# A nanobody against a transposase helix-turn-helix domain

The target was an IS30-like transposase helix-turn-helix domain protein from Eubacteriales. Its site ran from the acidic end of a helix through a short turn, and took in a neighboring hydrophobic patch and loop.

Target sequence: MENKEKKTKHTRLKYADRIEIQRLIEEGCTKTEIAEKIGVHFSTIYREIIRGGTPYSADEAQRRLTGE

Starting nanobody: QVQLVESGGGLVQAGGSLRLSCAASGYGFSRYVMGWFRQAPGKEREGVAAMSARGSRTLYADSVKGRFTISRDKGKNTVYLQMDSLKPEDTATYYCAAGTIFENFNDFEQWGQGTQVTVSS

The predicted pose of the binder on its target:
Amino acid sequence: MENKEKKTKHTRLKYADRIEIQRLIEEGCTKTEIAEKIGVHFSTIYREIIRGGTPYSADEAQRRLTGE
Amino acid sequence: QVQLVESGGGLVQAGGSLRLSCAASGYGFSRYVMGWFRQAPGKEREGVAAMSARGSRTLYADSVKGRFTISRDKGKNTVYLQMDSLKPEDTATYYCAAGTIFENFNDFEQWGQGTQVTVSS
């Protein structure tokens, strides 16, 4: 069951993760696929997409975390 | 935010073809999921076709697979629906829509005004 060990290593998203999330969204990946590829829980991706606005922006998501 | 305007609807005989266009104005077109929906009188609006922002994935309703093709032209901020082998059952108002996540037909937030397609026997 070694596959399950990767799911929790990235509970805090970094800017590089957000750039990859943006790419995956634009390719048409589902939230489940993105969570698997980034290595985080589904709920983390769900909240991240809300943070990033419409359409999702890695820069906007990062900005909302570092300032209001 | 994009503004969406559909065109290309009209009356066509069964077996014929039409191409719908959706002109998008505003910022960020290239990062939206684009889709087409339709609504016949007395029926619920239903998804017809959708395309991921980069164009790498598409989704079609079963009733139109093999007959309809969604495409987009990034240089013109336009999305198209090529409709071939049209049937009277395809008669509806067709709407262009924009969304953020490509999973299904449930995540579309911005809508055009619609264009009428009528298919006669």

Structures and rankings here were all computed, and no affinity was measured. Residues are numbered sequentially along each chain, without an antibody numbering scheme. Every mutation was in the nanobody, and each mutant was compared with the template, the best design up to that point.

## CDR3 and the edges of the site

The first mutant combined T100S and E103S. T100 had rested on target T54, while E103 lay against target T30 and K31, forming a backbone hydrogen bond and a salt bridge with the lysine. The pair was predicted to be tolerated, with little change, and the template stayed. S100 touched target T54 and P55, but S103 made no lasting contact. Nanobody R54 also lost its salt bridge to target E27, and E109 its hydrogen bond to target T54. The E103 contacts appeared dispensable here.

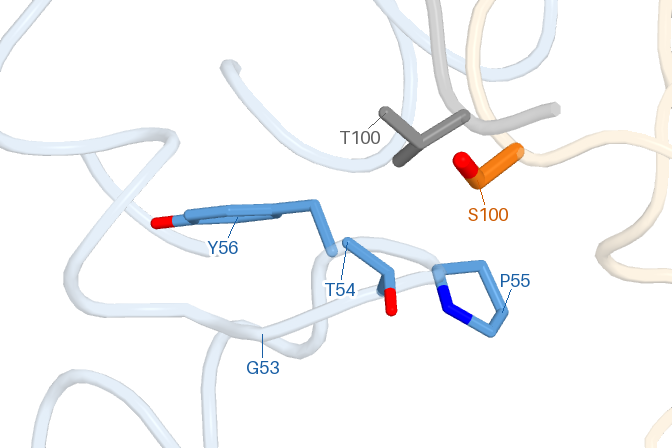
T100S beside target T54 and P55, with the old side chain gray, the new one orange and target residues blue. Each close-up shows one of several predicted models, with close polar atoms joined by dashes; the text counts only contacts that most of the models share.

E103S came up again with I101P, which replaced an isoleucine nestled against target I25 and I49. This mutant ranked far worse and could not be placed reliably on the target. Since E103S had been tolerated before, suspicion fell on proline, which restricts the backbone and has less hydrophobic reach.

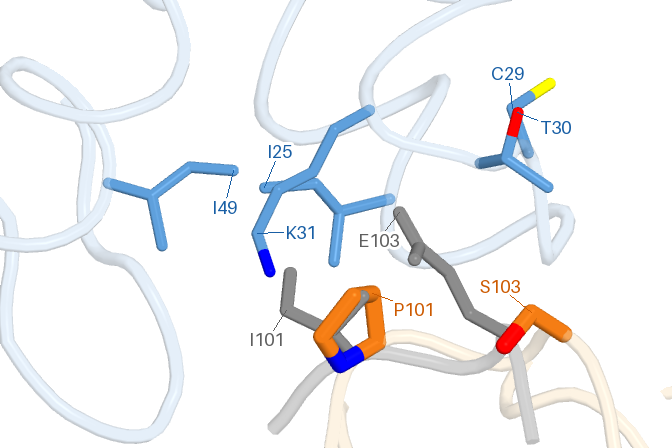
I101P and E103S with target I25, T30, K31 and I49.

R54L and E109S removed an arginine salt-bridged to target E26 and E27, and a glutamate hydrogen-bonded to target T54. The ranking hardly moved, so neither was kept. L54 preserved the backbone hydrogen bond to E26 and still lay against both glutamates, suggesting that positive charge was optional there. S109 only grazed target T54, which gained a hydrogen bond from T100, while nanobody S56 lost one to E27.

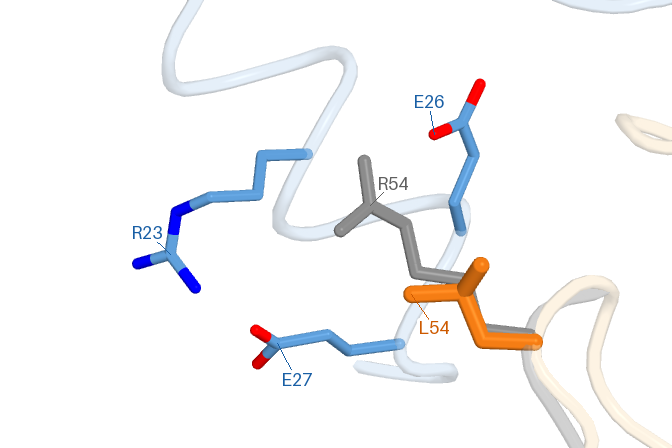
R54L near target R23, E26 and E27.

Y32L and T100V changed the residues resting on target P55 and T54, respectively. Predicted affinity was higher, and this mutant became the template. L32 stayed on P55, and V100 touched target I49 as well as T54, although CDR2 shed contacts with target E27 and C29. Swapping threonine's hydroxyl for a methyl plausibly suited the hydrophobic patch, but either mutation could have supplied the gain.

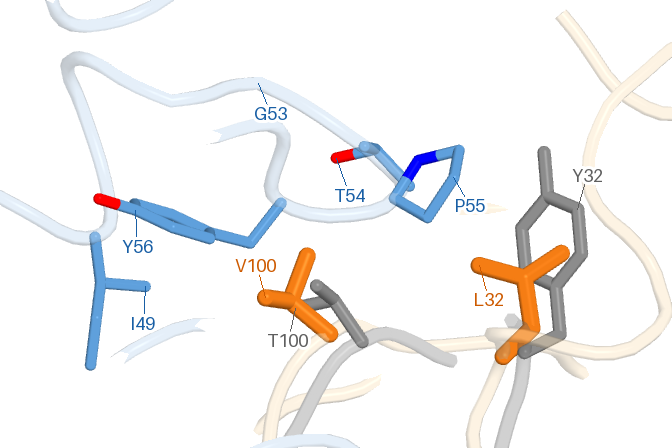
Y32L and T100V with target I49, T54 and P55.

## CDR2 and the turn after the helix

G28D altered a CDR1 glycine that merely brushed target P55. Its partner, R57F, replaced an arginine that lay on target G28, hydrogen-bonded to its backbone and formed a salt bridge with target E33. The combination was predicted to be severely damaging, and no dependable complex emerged. Phenylalanine cannot make those polar side-chain contacts, and losing glycine may also have strained CDR1.

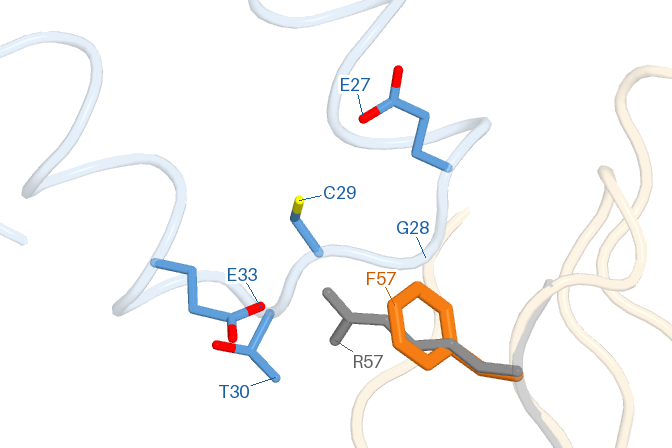
R57F, laid onto the template's pose, near target G28, C29 and E33.

R57Y replaced the same arginine, alongside S52H at a serine in light contact with target E26, E27 and G28. The mutant ranked much lower, with its placement uncertain. Both aromatic replacements of R57 had removed the charge facing E33, though histidine could also have crowded the turn.

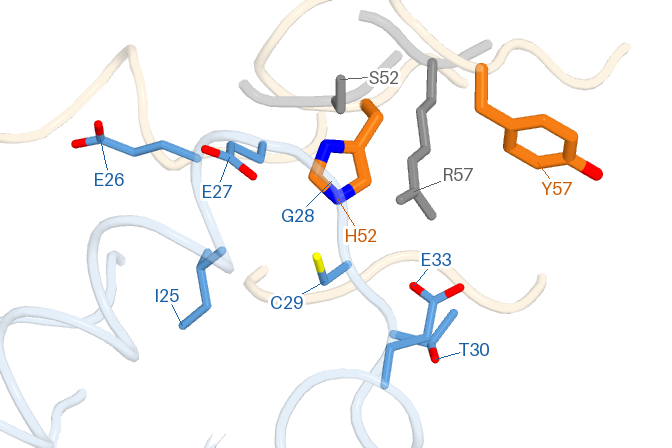
S52H and R57Y with target E26, E27, G28 and E33.

Next came S56T and D107G. S56 had hydrogen-bonded to the backbone of target E27, and D107 had formed a salt bridge with target K31. The mutant ranked better and took over as template. T56 kept the hydrogen bond, G107 had no persistent contact, and S52 and R57 regained their contacts with target E27 and C29. Threonine may have steadied CDR2, or glycine relaxed CDR3, enough to outweigh the lost salt bridge.

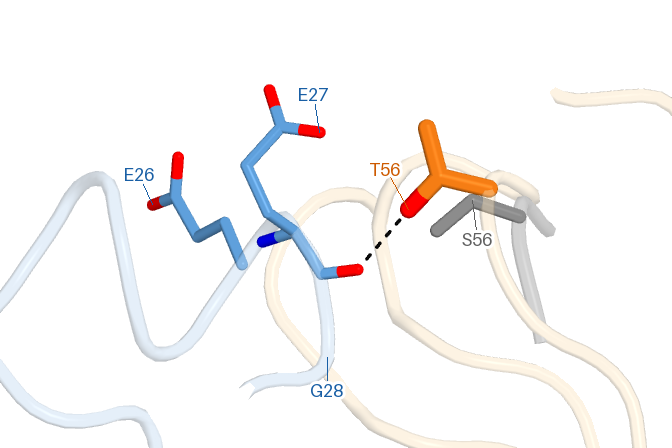
S56T beside target E26, E27 and G28.

A53Y enlarged an alanine that sat against target E26, backbone hydrogen-bonded to backbone, while E103D shortened the glutamate reaching target K31. Predicted affinity was far lower, and the model found no convincing arrangement. Given the earlier tolerance of serine at 103, a bulky ring at the close backbone contact was the likelier cause.

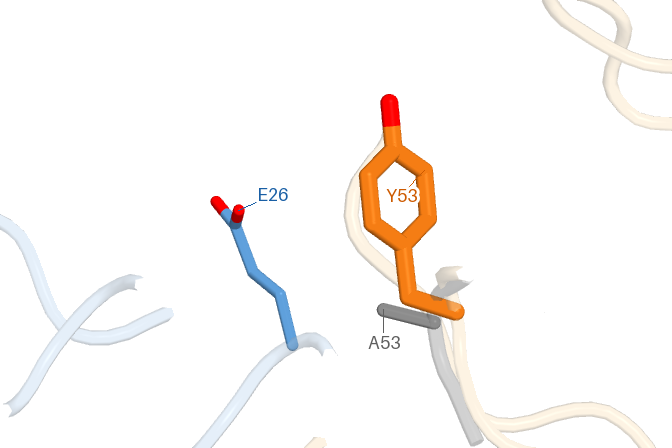
A53Y next to target E26.

G28L and R54Y revisited the glycine near target P55 and the arginine on target E26 and E27. They ranked far worse, leaving the binding geometry unresolved. Leucine had been tolerated at 54, so lost charge alone was a poor explanation. The ring may have fitted badly, or CDR1 may have needed its glycine.

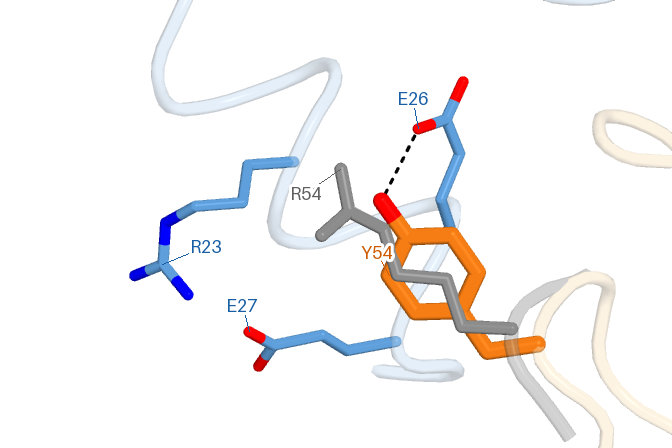
R54Y with target R23, E26 and E27.

## The hydrophobic patch and its loop

L32F and V100I enlarged the side chains then touching target P55 and T54, respectively. The result ranked much worse. F32 reached both target residues and I100 stayed on T54, while E109 lost its hydrogen bond to that threonine. Crowding was possible, but the contacts did not explain so large a drop.

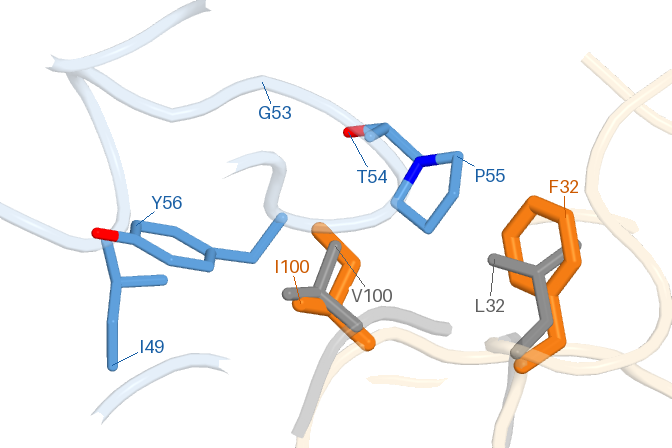
L32F and V100I around target T54, P55 and Y56.

G99A changed a glycine with no regular target contact, and I101V trimmed an isoleucine that in this template lay on target T30 and K31. The pair was predicted to be advantageous and was carried forward. V101 touched target I25, T30 and I49, while A99 stayed clear of the target. The R57 contact with target C29 and the E109 hydrogen bond disappeared. Valine may have fitted the patch better, and alanine may have stiffened CDR3.

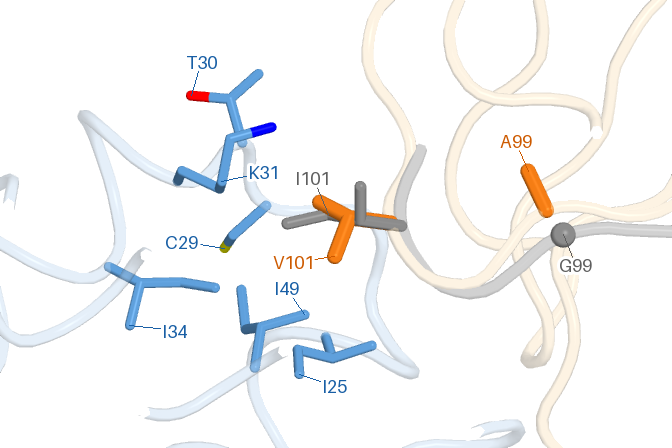
G99A and I101V with target I25, T30, K31 and I49.

S52N replaced a serine hydrogen-bonded to the backbone of target E27, and V100T restored threonine where valine now touched target T54 and Y56. Predicted affinity fell sharply. Yet N52 bonded to the backbones of target E26 and E27 and touched target G28, while T100 bonded to target T54 and contacted I49 and Y56. Nanobody T56 lost its bond to the E27 backbone. Asparagine may have disturbed CDR2, or a hydroxyl may have been costly to bury at 100. Either way, new hydrogen bonds did not guarantee a better ranking.

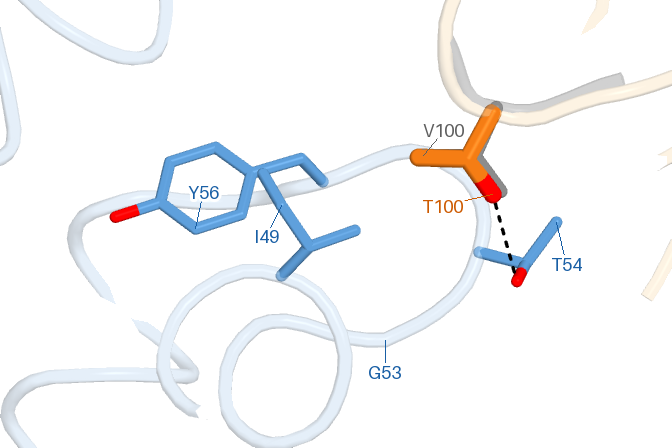
V100T among target I49, T54 and Y56.

## CDR1, CDR2 and the acidic helix end

L32M and S52D changed the leucine on target P55 and the serine bonded to the target E27 backbone. This mutant ranked far lower and yielded no trustworthy complex. Aspartate placed negative charge near target glutamates, a plausible penalty, although methionine's part was unknown.

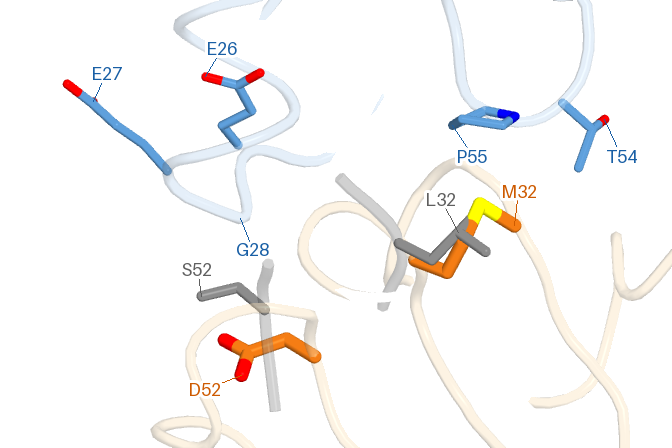
L32M and S52D with target E26, E27 and P55.

Y27R replaced a tyrosine resting on target P55, while R54E reversed the charge facing target E26 and E27. The mutant ranked worse. R27 scarcely reached P55, and R57 again touched target C29. E54 retained its packing and backbone hydrogen bond but sat close to the like-charged E26. Repulsion and weaker packing on the proline probably both mattered.

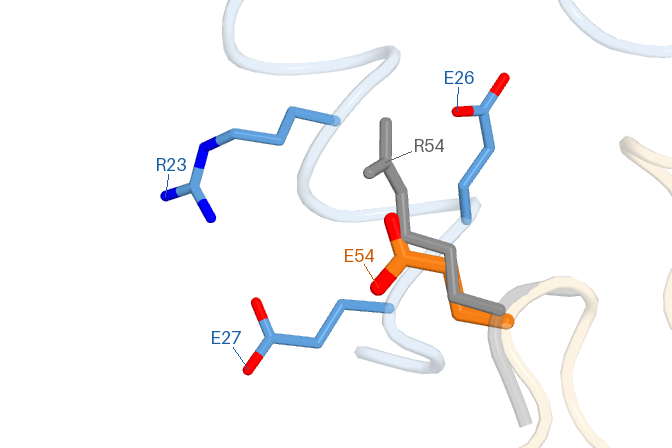
R54E facing target R23, E26 and E27.

R31W replaced an arginine that touched target E26 and P55 and hydrogen-bonded to the backbone of target Y56. With it came R54K, at the arginine bridging target E26 and E27. The two were predicted to be highly damaging, with no reliable docking. Lysine kept the charge at 54, which pointed toward tryptophan's bulk and the loss of R31.

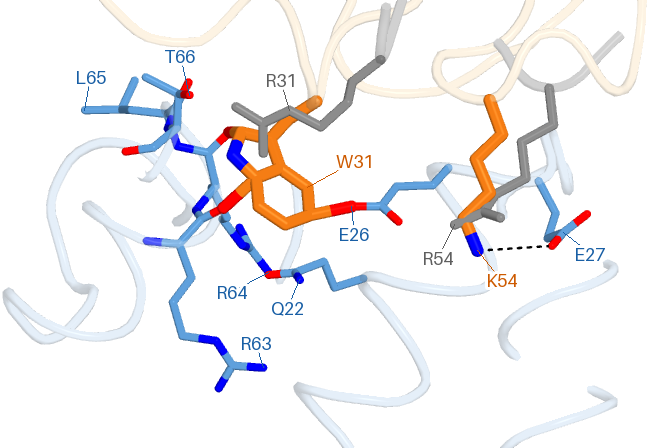
R31W and R54K with target E26, E27 and R63 to T66.

R31E changed the same CDR1 arginine, and T56L removed a hydroxyl hydrogen-bonded to the backbone and side chain of target E27. The mutant ranked far worse, and its position on the target remained uncertain. Glutamate probably repelled target E26, and leucine could not replace threonine's hydrogen bonds.

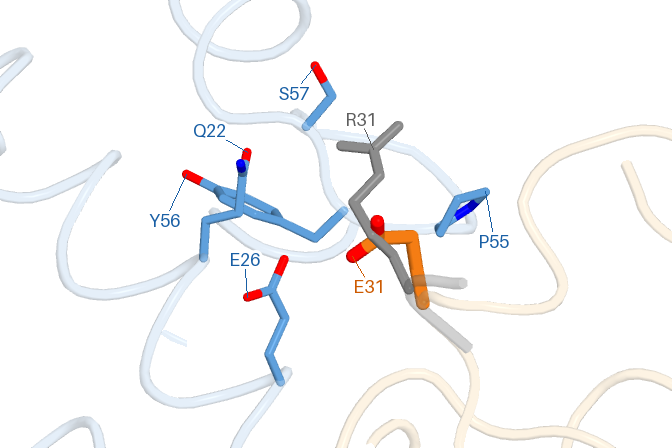
R31E near target E26, P55 and Y56.

## What the target wants

The best design carried Y32L, S56T, G99A, T100V, I101V and D107G. It ranked far better than the start, with a confidently predicted interface.

Final nanobody: QVQLVESGGGLVQAGGSLRLSCAASGYGFSRLVMGWFRQAPGKEREGVAAMSARGTRTLYADSVKGRFTISRDKGKNTVYLQMDSLKPEDTATYYCAAAVVFENFNGFEQWGQGTQVTVSS

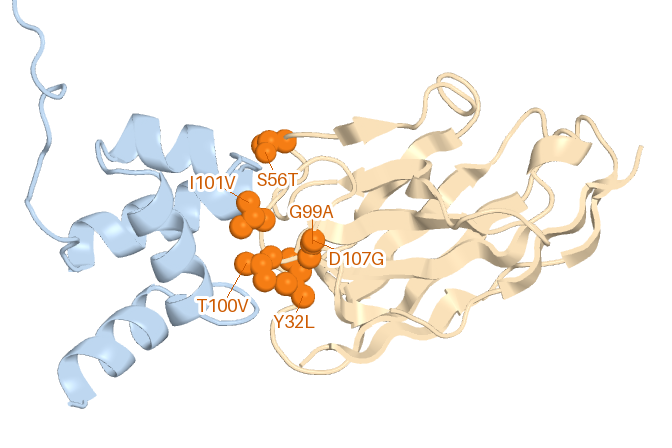
The final complex, with the target pale blue, the nanobody pale orange and side chains that differ from the start as orange spheres.

Because mutations came in pairs, single-position preferences remain inferences. The predictions favor compact hydrophobic side chains in CDR3: V101 against target I25, T30 and I49, and V100 against target T54 and Y56. Nanobody Y27 and L32 cover target P55, and F102 rests on target G28.

Around target E26 and E27, they favor small residues at nanobody positions 52 and 53, a hydroxyl at 56, and arginine or leucine at 54, whose backbone bonds to E26. They also favor keeping nanobody R31 for the backbone of target Y56, and R57 for the target's turn and E33. Salt bridges to target K31 look less important.

The predictions disfavor acidic residues facing the helix end, aromatic substitutions in CDR2, proline at 101, replacing the CDR1 glycine at 28, and enlarging 32 and 100 together.